Redesigning a minibinder against a DUF4854 protein

The target is a DUF4854 domain-containing protein from Eubacteriales: MRRIRGKFLWALLACTLACASAGCGADDEAKAKAEEEKRLEEKEREAALEAEREAEEARAAAEREPYYLYDNMEEYVASDLVQNLLGSSLAEYNTDEIGFAVRGEGNRLIYEYTYKTLAMTEEMRPLMEQELDKQAEAIQSVADSLQDVVDVEQPTVVVRYLDMNGAQIAAREYTARQDAQ

The starting design is a 74-residue minibinder: EEEREREEEEEEEEEAKRKLEEALRLLDDYARNSGGINRGEKRPIVRHYLLVFRNYKIAKRMYEEFRDEIEEEQ

In silico complex, binder last:
């Protein structure tokens, strides 16, 4: 009888011992990783939906007739489209405590939120400015998109917060970027 | 504590997603009822609608914080 089987068996045992020591202690880490992967997949799916919508809009813009739809921001705000969509928002966002208005002034589209029952303190300004700075990309995105529809130089979006006396608590403005389409 | 913050972030994301779907639905309803909409208007108006919503949520949250600070001084 040949003893060659013992030599092959010994080599196989070394492989199996290495594998056996690696696998048993990961159940809680596997669950934590699975939950994180699920959250990452949800974020990736949401980003993909947003990217697909943006790609569809870019294709639609490329098919659009080469003309501006509105001569200025006043005309845009007064348009049937804006007035119809804002009409439901005006009722919802104007409360006893908070006022909301939108208007155009030349190249500026202005959103105003008014605290109807609060007088400004200087402590409110930096807090409100911090929150507005978090909205920078959203405000910039609106400004960039207006380049396609309003015939003004450097379309600019303003978000403004006022107190009960009409004093400005905080404001930010963002001008359309030349490269943003 | 961290799980509570994550749940609040997920609720805000879901609310934003529902608001986006509402904006698209309202836009489609407008286009159907008005005989159409120029394709170049879709992107600005959807972003306009969402910006108004997001800033209203900020305005409401900050109102409550400012109001609470005033009441604590009394």

The site is a largely hydrophobic surface where target strands bearing F100, Y111, Y113, Y115 and Y161 meet several helices. The binder lays its second helix along it, with a few contacts from its first helix and connecting loop. All structures and outcomes here are computed predictions, untested by experiment.

1. What do E13D and R43S do to the starting design? They are predicted to be harmful. Binder position 13 has no stable target contact either way, and serine loses R43's faint touch on target S145. Binder I37, N38 and E41 also lose packing against target L81 or L69, so the effect may be indirect.

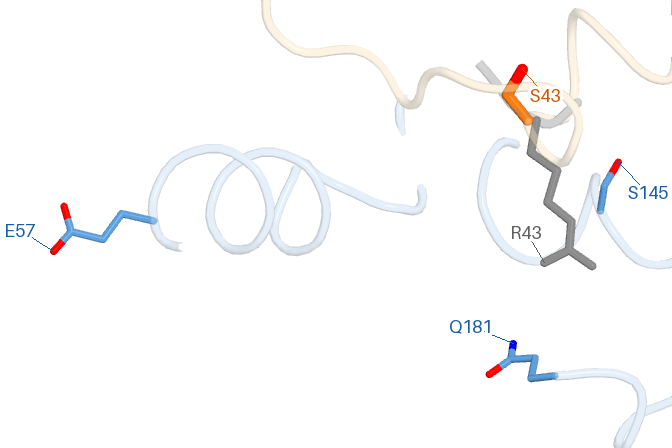
R43S near target S145, with the old side chain gray, the new one orange and target residues blue. Throughout, dashed lines are the polar contacts of just the one model drawn; the text goes by what most predictions agree on, which may be fewer bonds.

2. How does the binder fare with L20Q and Y30L in its first helix? It is less likely to bind, by the model. Position 20 stays off the interface. Y30 lies against target D80, L81 and N84, whereas leucine reaches only N84, suggesting that the broad ring covers this helix better.

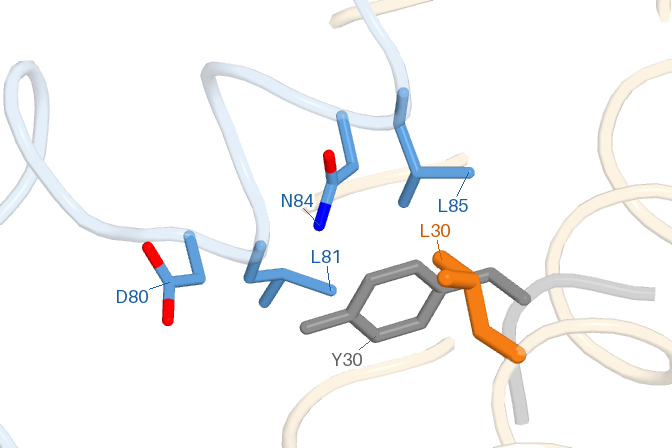
Y30L beside target D80, L81 and N84.

3. What follows from Y56L and M62V in the second helix? A weaker binder is expected. L56 keeps target Y93 and exchanges I98 for L90, F100 and Y113, while V62 exchanges target E131 for Y115. These trades leave the result unexplained, though valine's poor fit to helices may contribute.

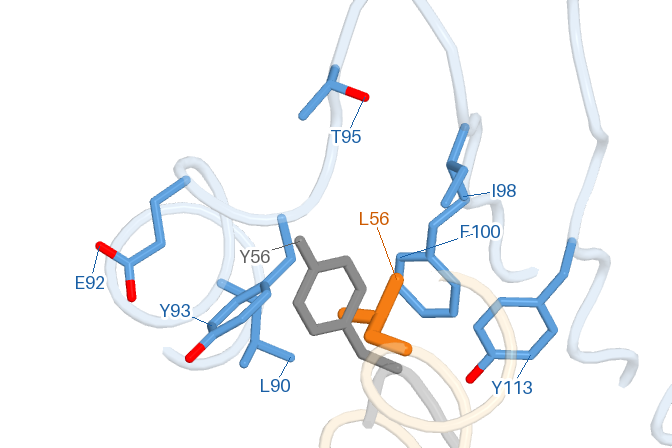
Y56L among target L90, Y93, I98 and F100.

4. Do L24P and K60N help or hurt? The model predicts harm. N60 settles against target I98 as binder Y56 loses it. Position 24 has no lasting target contact, but proline cannot donate a backbone hydrogen bond and may disrupt the first helix.

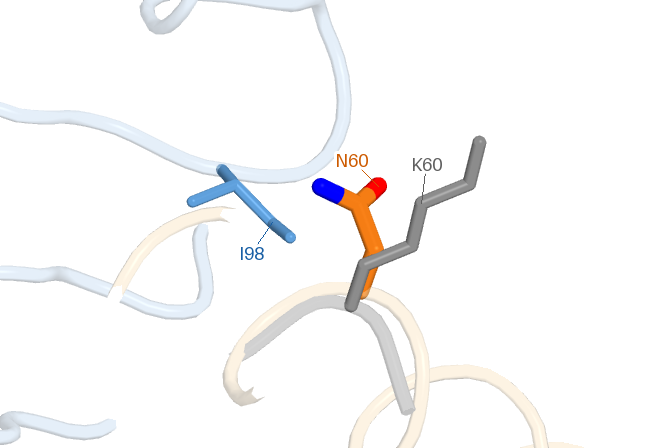
K60N next to target I98.

5. What is the effect of Y56R with F66Y? Binding becomes less likely, by the model. R56 retains target Y93 and I98. Y66 gains target T121 and a hydrogen bond to the A119 backbone, but leaves Y115, L127 and M128. Both substitutions add polarity where the target seems to prefer hydrophobic packing.

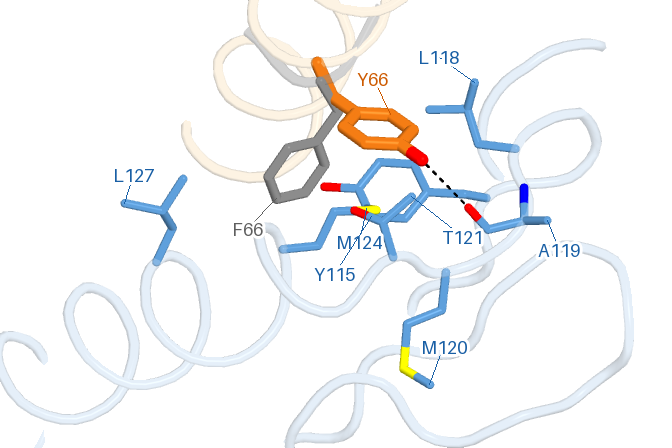
F66Y near target L118, A119, M124 and L127.

6. How do P44L and V52A affect the design? It is expected to be a stronger binder. L44 keeps proline's contacts with target S145 and V149 and adds Y76 and L146. A52 gives up target Y93 but keeps F100, Y111 and the backbone hydrogen bond to Y113. Leucine may fill spare room while alanine eases a tight fit, and both suit a helix, but their effects cannot be separated. Both carry forward in the best design so far.

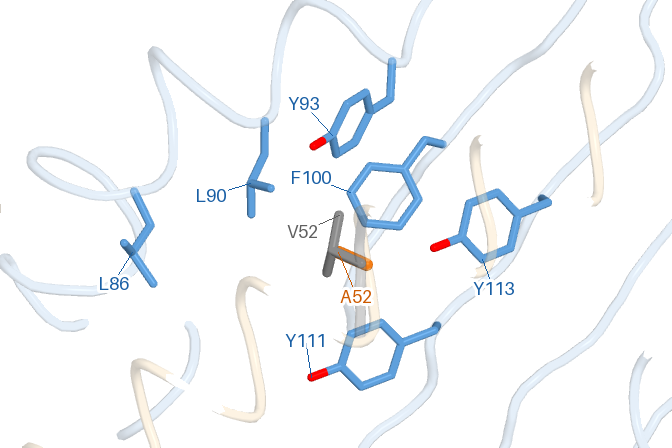
V52A among target Y93, F100, Y111 and Y113.

7. What happens on adding E41D and Y56F? The pair is predicted to be harmful. F56 preserves the tyrosine's packing with target Y93, T95 and I98. The shorter D41 loses target L69, Y70 and L81, including a hydrogen bond to Y70, making lost reach the likelier cause.

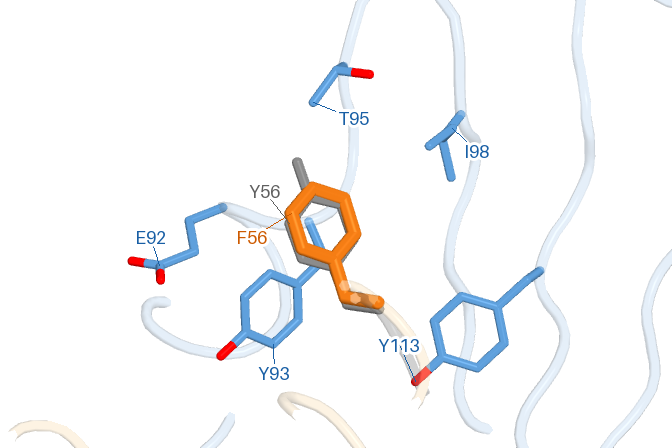
Y56F beside target Y93, T95 and I98.

8. Where do F53V and A59D leave the binder? It is far less likely to bind, by the model. Valine only grazes target Y93, against which F53 rests. D59 adds a hydrogen bond to target Y115, but puts a charge among Y113, Y115 and Y161, where shedding water probably costs more than the bond repays.

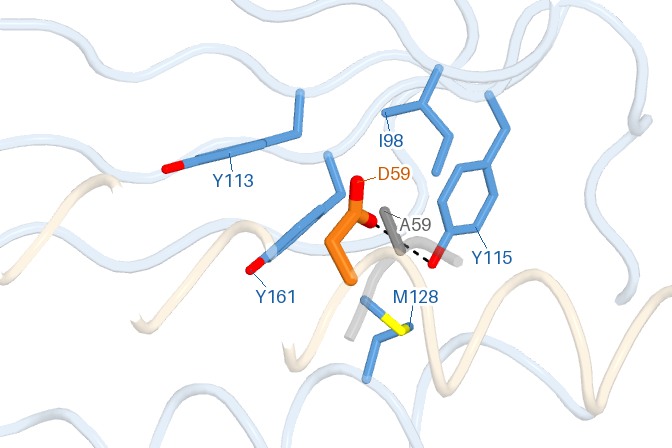
A59D among target Y113, Y115 and Y161.

9. What comes of L44W with R61Q? The expected result is a weaker binder. Tryptophan reaches target V82 and L109 but abandons S145 and V149, and glutamine loses R61's salt bridge to target E131. Either the extra bulk or the missing charge could be responsible.

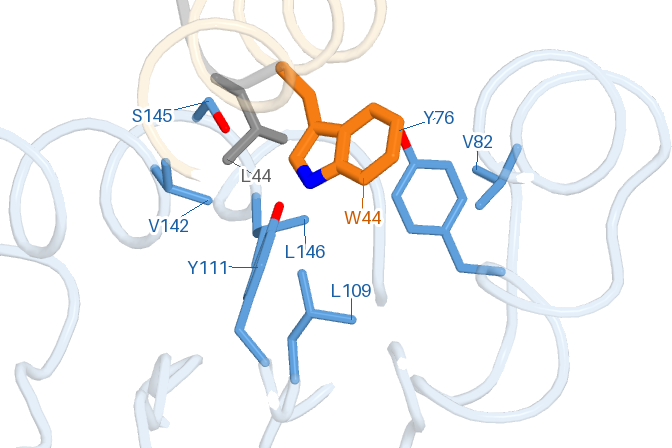
L44W among target Y76, V82, L109 and L146.

10. How does a design with L26Q and F66I compare? By the model, it is less likely to bind. Q26 loses leucine's packing against target L85. I66 holds target L118 and M124 but not Y115, L127 or M128, so reduced hydrophobic coverage at both positions is a plausible reason.

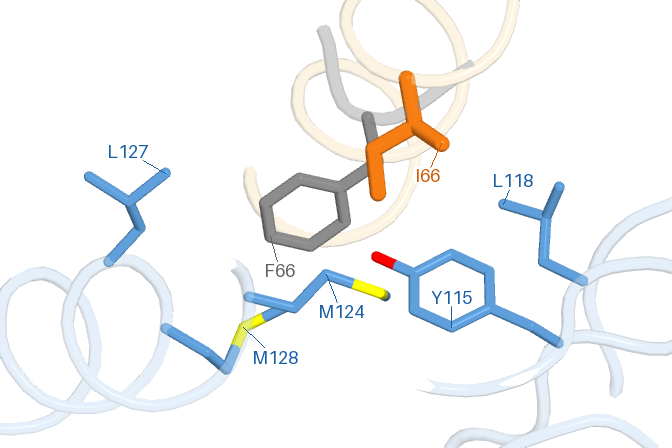
F66I near target Y115, L118, M124 and M128.

11. What do L26F and H48V bring? They are predicted to be helpful. F26 adds target N84 to its contact with L85. V48 gives up histidine's packing and side-chain hydrogen bonds, including those to target Y76 and Y111, and bonds to Y111 through its backbone. Binder A23, I45 and A59 gain target L85, V82 and Y113, respectively. Replacing a polar ring may let the helices seat better, though neither substitution is tested alone. Both join the best design so far.

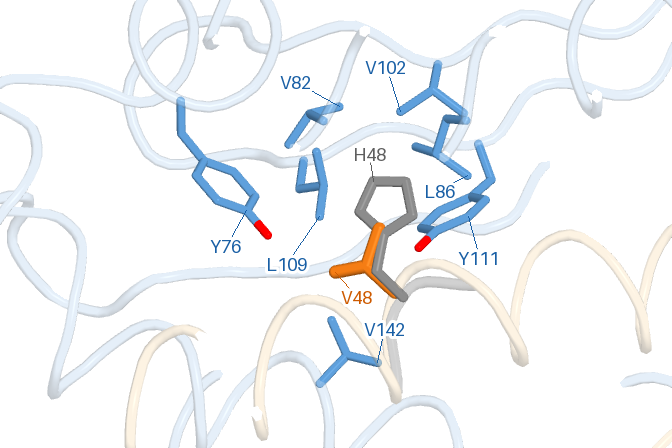
H48V among target Y76, L86 and Y111.

12. What does pairing Y56F with E65Y do? This step is predicted to be harmless, with no clear gain, and is not kept. F56 retains target Y93 and I98 and adds T95, while Y65 newly meets target L127. The Y56 hydroxyl seems dispensable, which supports E41D as the problem in step 7.

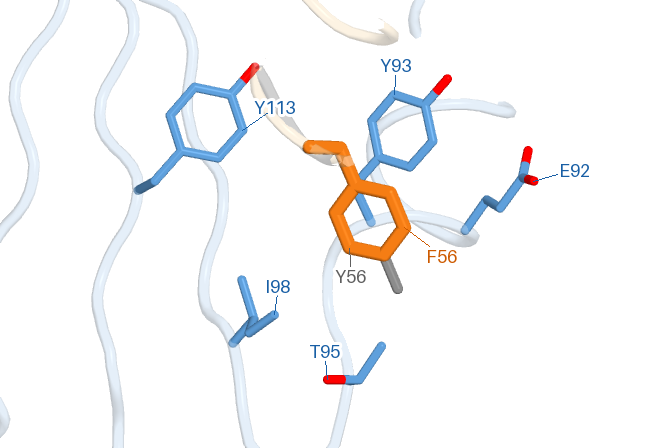
Y56F near target Y93, T95 and I98.

13. How does the binder respond to R47D and N55L? It is about as likely to bind, by the model, and neither carries forward. D47 loses arginine's hydrogen bonds to target S141 and S145. L55 loses a side-chain hydrogen bond to target Y161 but adds packing with Y111 and Q135, perhaps offsetting the losses.

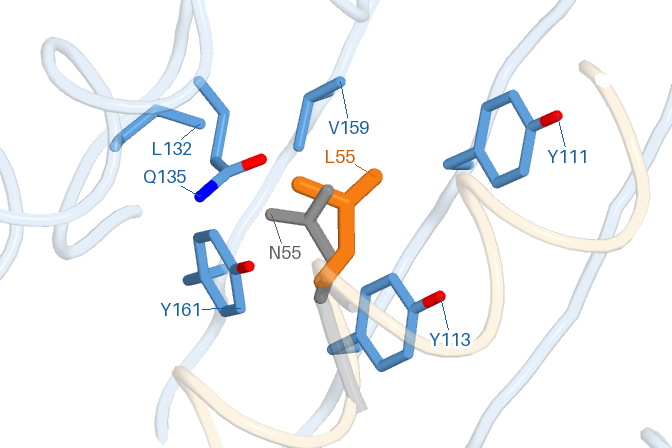
N55L among target Y111, Q135, V159 and Y161.

14. What results from A52V and R61K? The design is expected to be a weaker binder. Valine regains target Y93, but binder A23 and A59 lose L85 and Y113 on the target, perhaps because the added bulk shifts the fit. K61 keeps the salt bridge to target E131 yet approaches target K134, so repulsion could also matter.

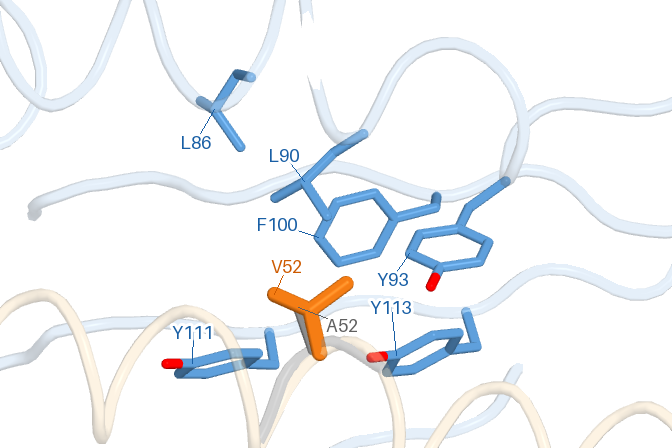
A52V beside target Y93, F100 and Y111.

15. How do L51Y and F53K play out? They are predicted to be very harmful. Y51 trades target V142 for V159 and a hydrogen bond to Q135. K53 still lies against target Y93, but without an aromatic ring, and binder K19 loses its salt bridge to target E92. Crowding at 51 or charge at 53 may be the cause.

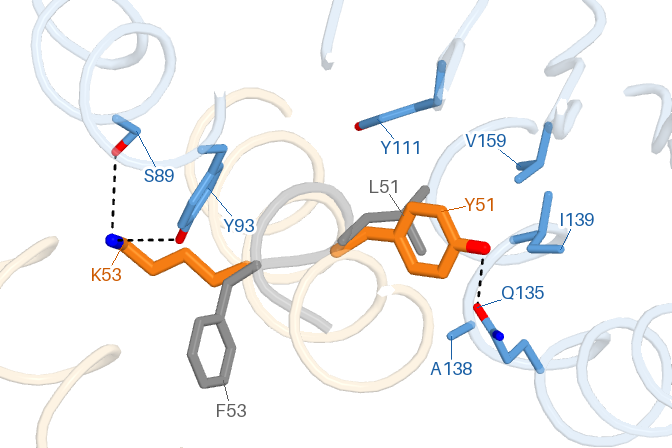
L51Y and F53K with target Y93, Y111, Q135 and V159.

16. What about I45R with A52S? The model makes binding far less likely. R45 hydrogen-bonds to target Y70 but loses isoleucine's packing with V82 and L85. S52 keeps alanine's contacts while bringing a hydroxyl beside target F100 and Y111. Polar groups are probably costly in these hydrophobic places.

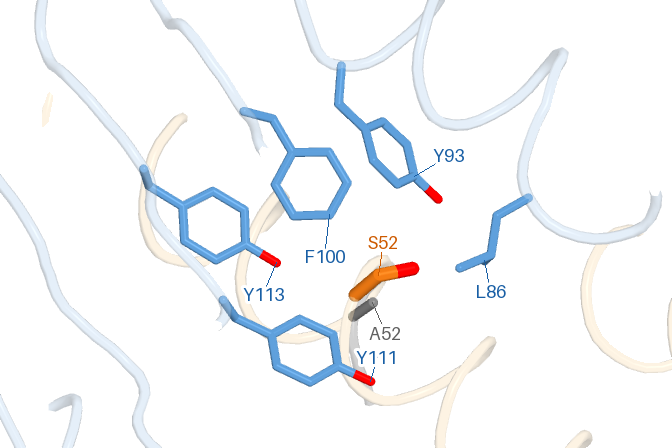
A52S near target F100, Y111 and Y113, with the old binder laid onto the new pose.

17. What do L44F and Y49R mean for binding? A much weaker binder is expected. F44 keeps all of leucine's partners and adds target V142. R49 replaces tyrosine's packing against target L85 and L86 with a hydrogen bond to S89. That loss looks the likelier cause, although bulk at 44 cannot be excluded.

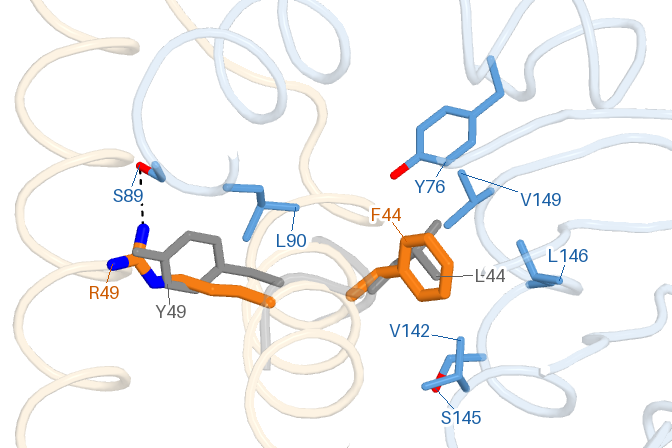
L44F and Y49R with target Y76, S89, V142 and L146.

18. How do F53L and R61Y fare? Together they are predicted to be harmful. L53 still meets target Y93, whereas Y61 loses the salt bridge to target E131. As in step 9, the missing charge may matter, but so may the lost ring at 53.

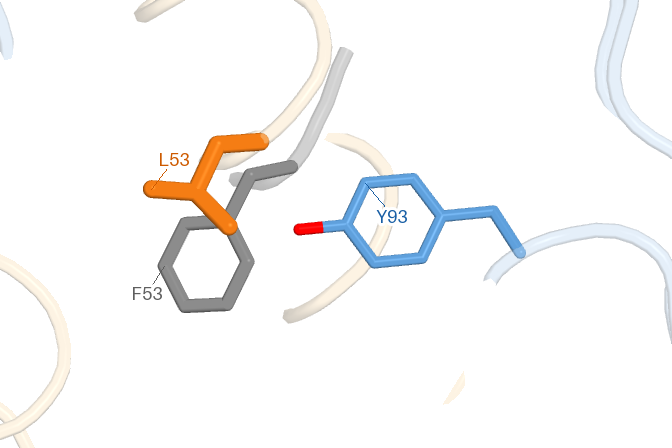
F53L next to target Y93.

The best design overall comes from step 11 and carries L26F, P44L, H48V and V52A. By the model, it is far more likely to bind than the start, and its interface is predicted with confidence.

Its sequence is: EEEREREEEEEEEEEAKRKLEEALRFLDDYARNSGGINRGEKRLIVRVYLLAFRNYKIAKRMYEEFRDEIEEEQ

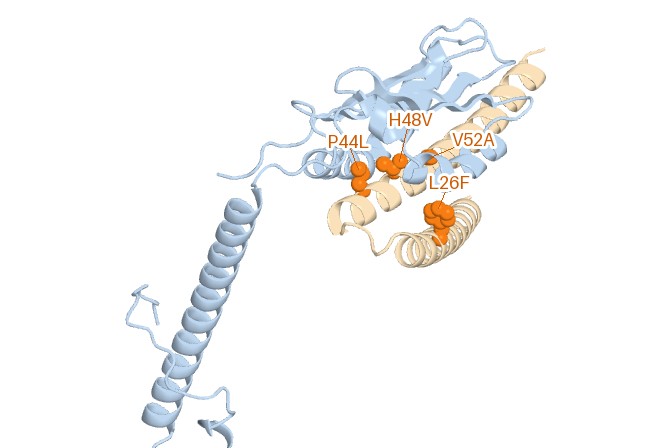
The final complex, with the target pale blue, the binder pale orange and side chains that differ from the start as orange spheres.

The predictions favor a long binder helix with a hydrophobic face matched in size to the site, though paired substitutions make each position's role an inference. On the binder, they favor medium aliphatic side chains at L44, I45 and L51, and compact nonpolar ones at V48, A52 and A59, facing the target's aromatic strands. Rings suit binder F26, Y30 and Y49 along target L81 to L86, and binder F53 and Y56 beside target Y93. Binder M62 and F66 cover target L127 and M128.

Among polar contacts, the predictions favor binder E41 reaching target Y70 and binder R61 pairing with target E131, while binder positions 47, 55 and 65 appear more tolerant. They disfavor proline within a helix, larger rings at binder positions 44 and 51, and above all new charges on the hydrophobic face at 45, 49, 53 or 59, even where a hydrogen bond is gained.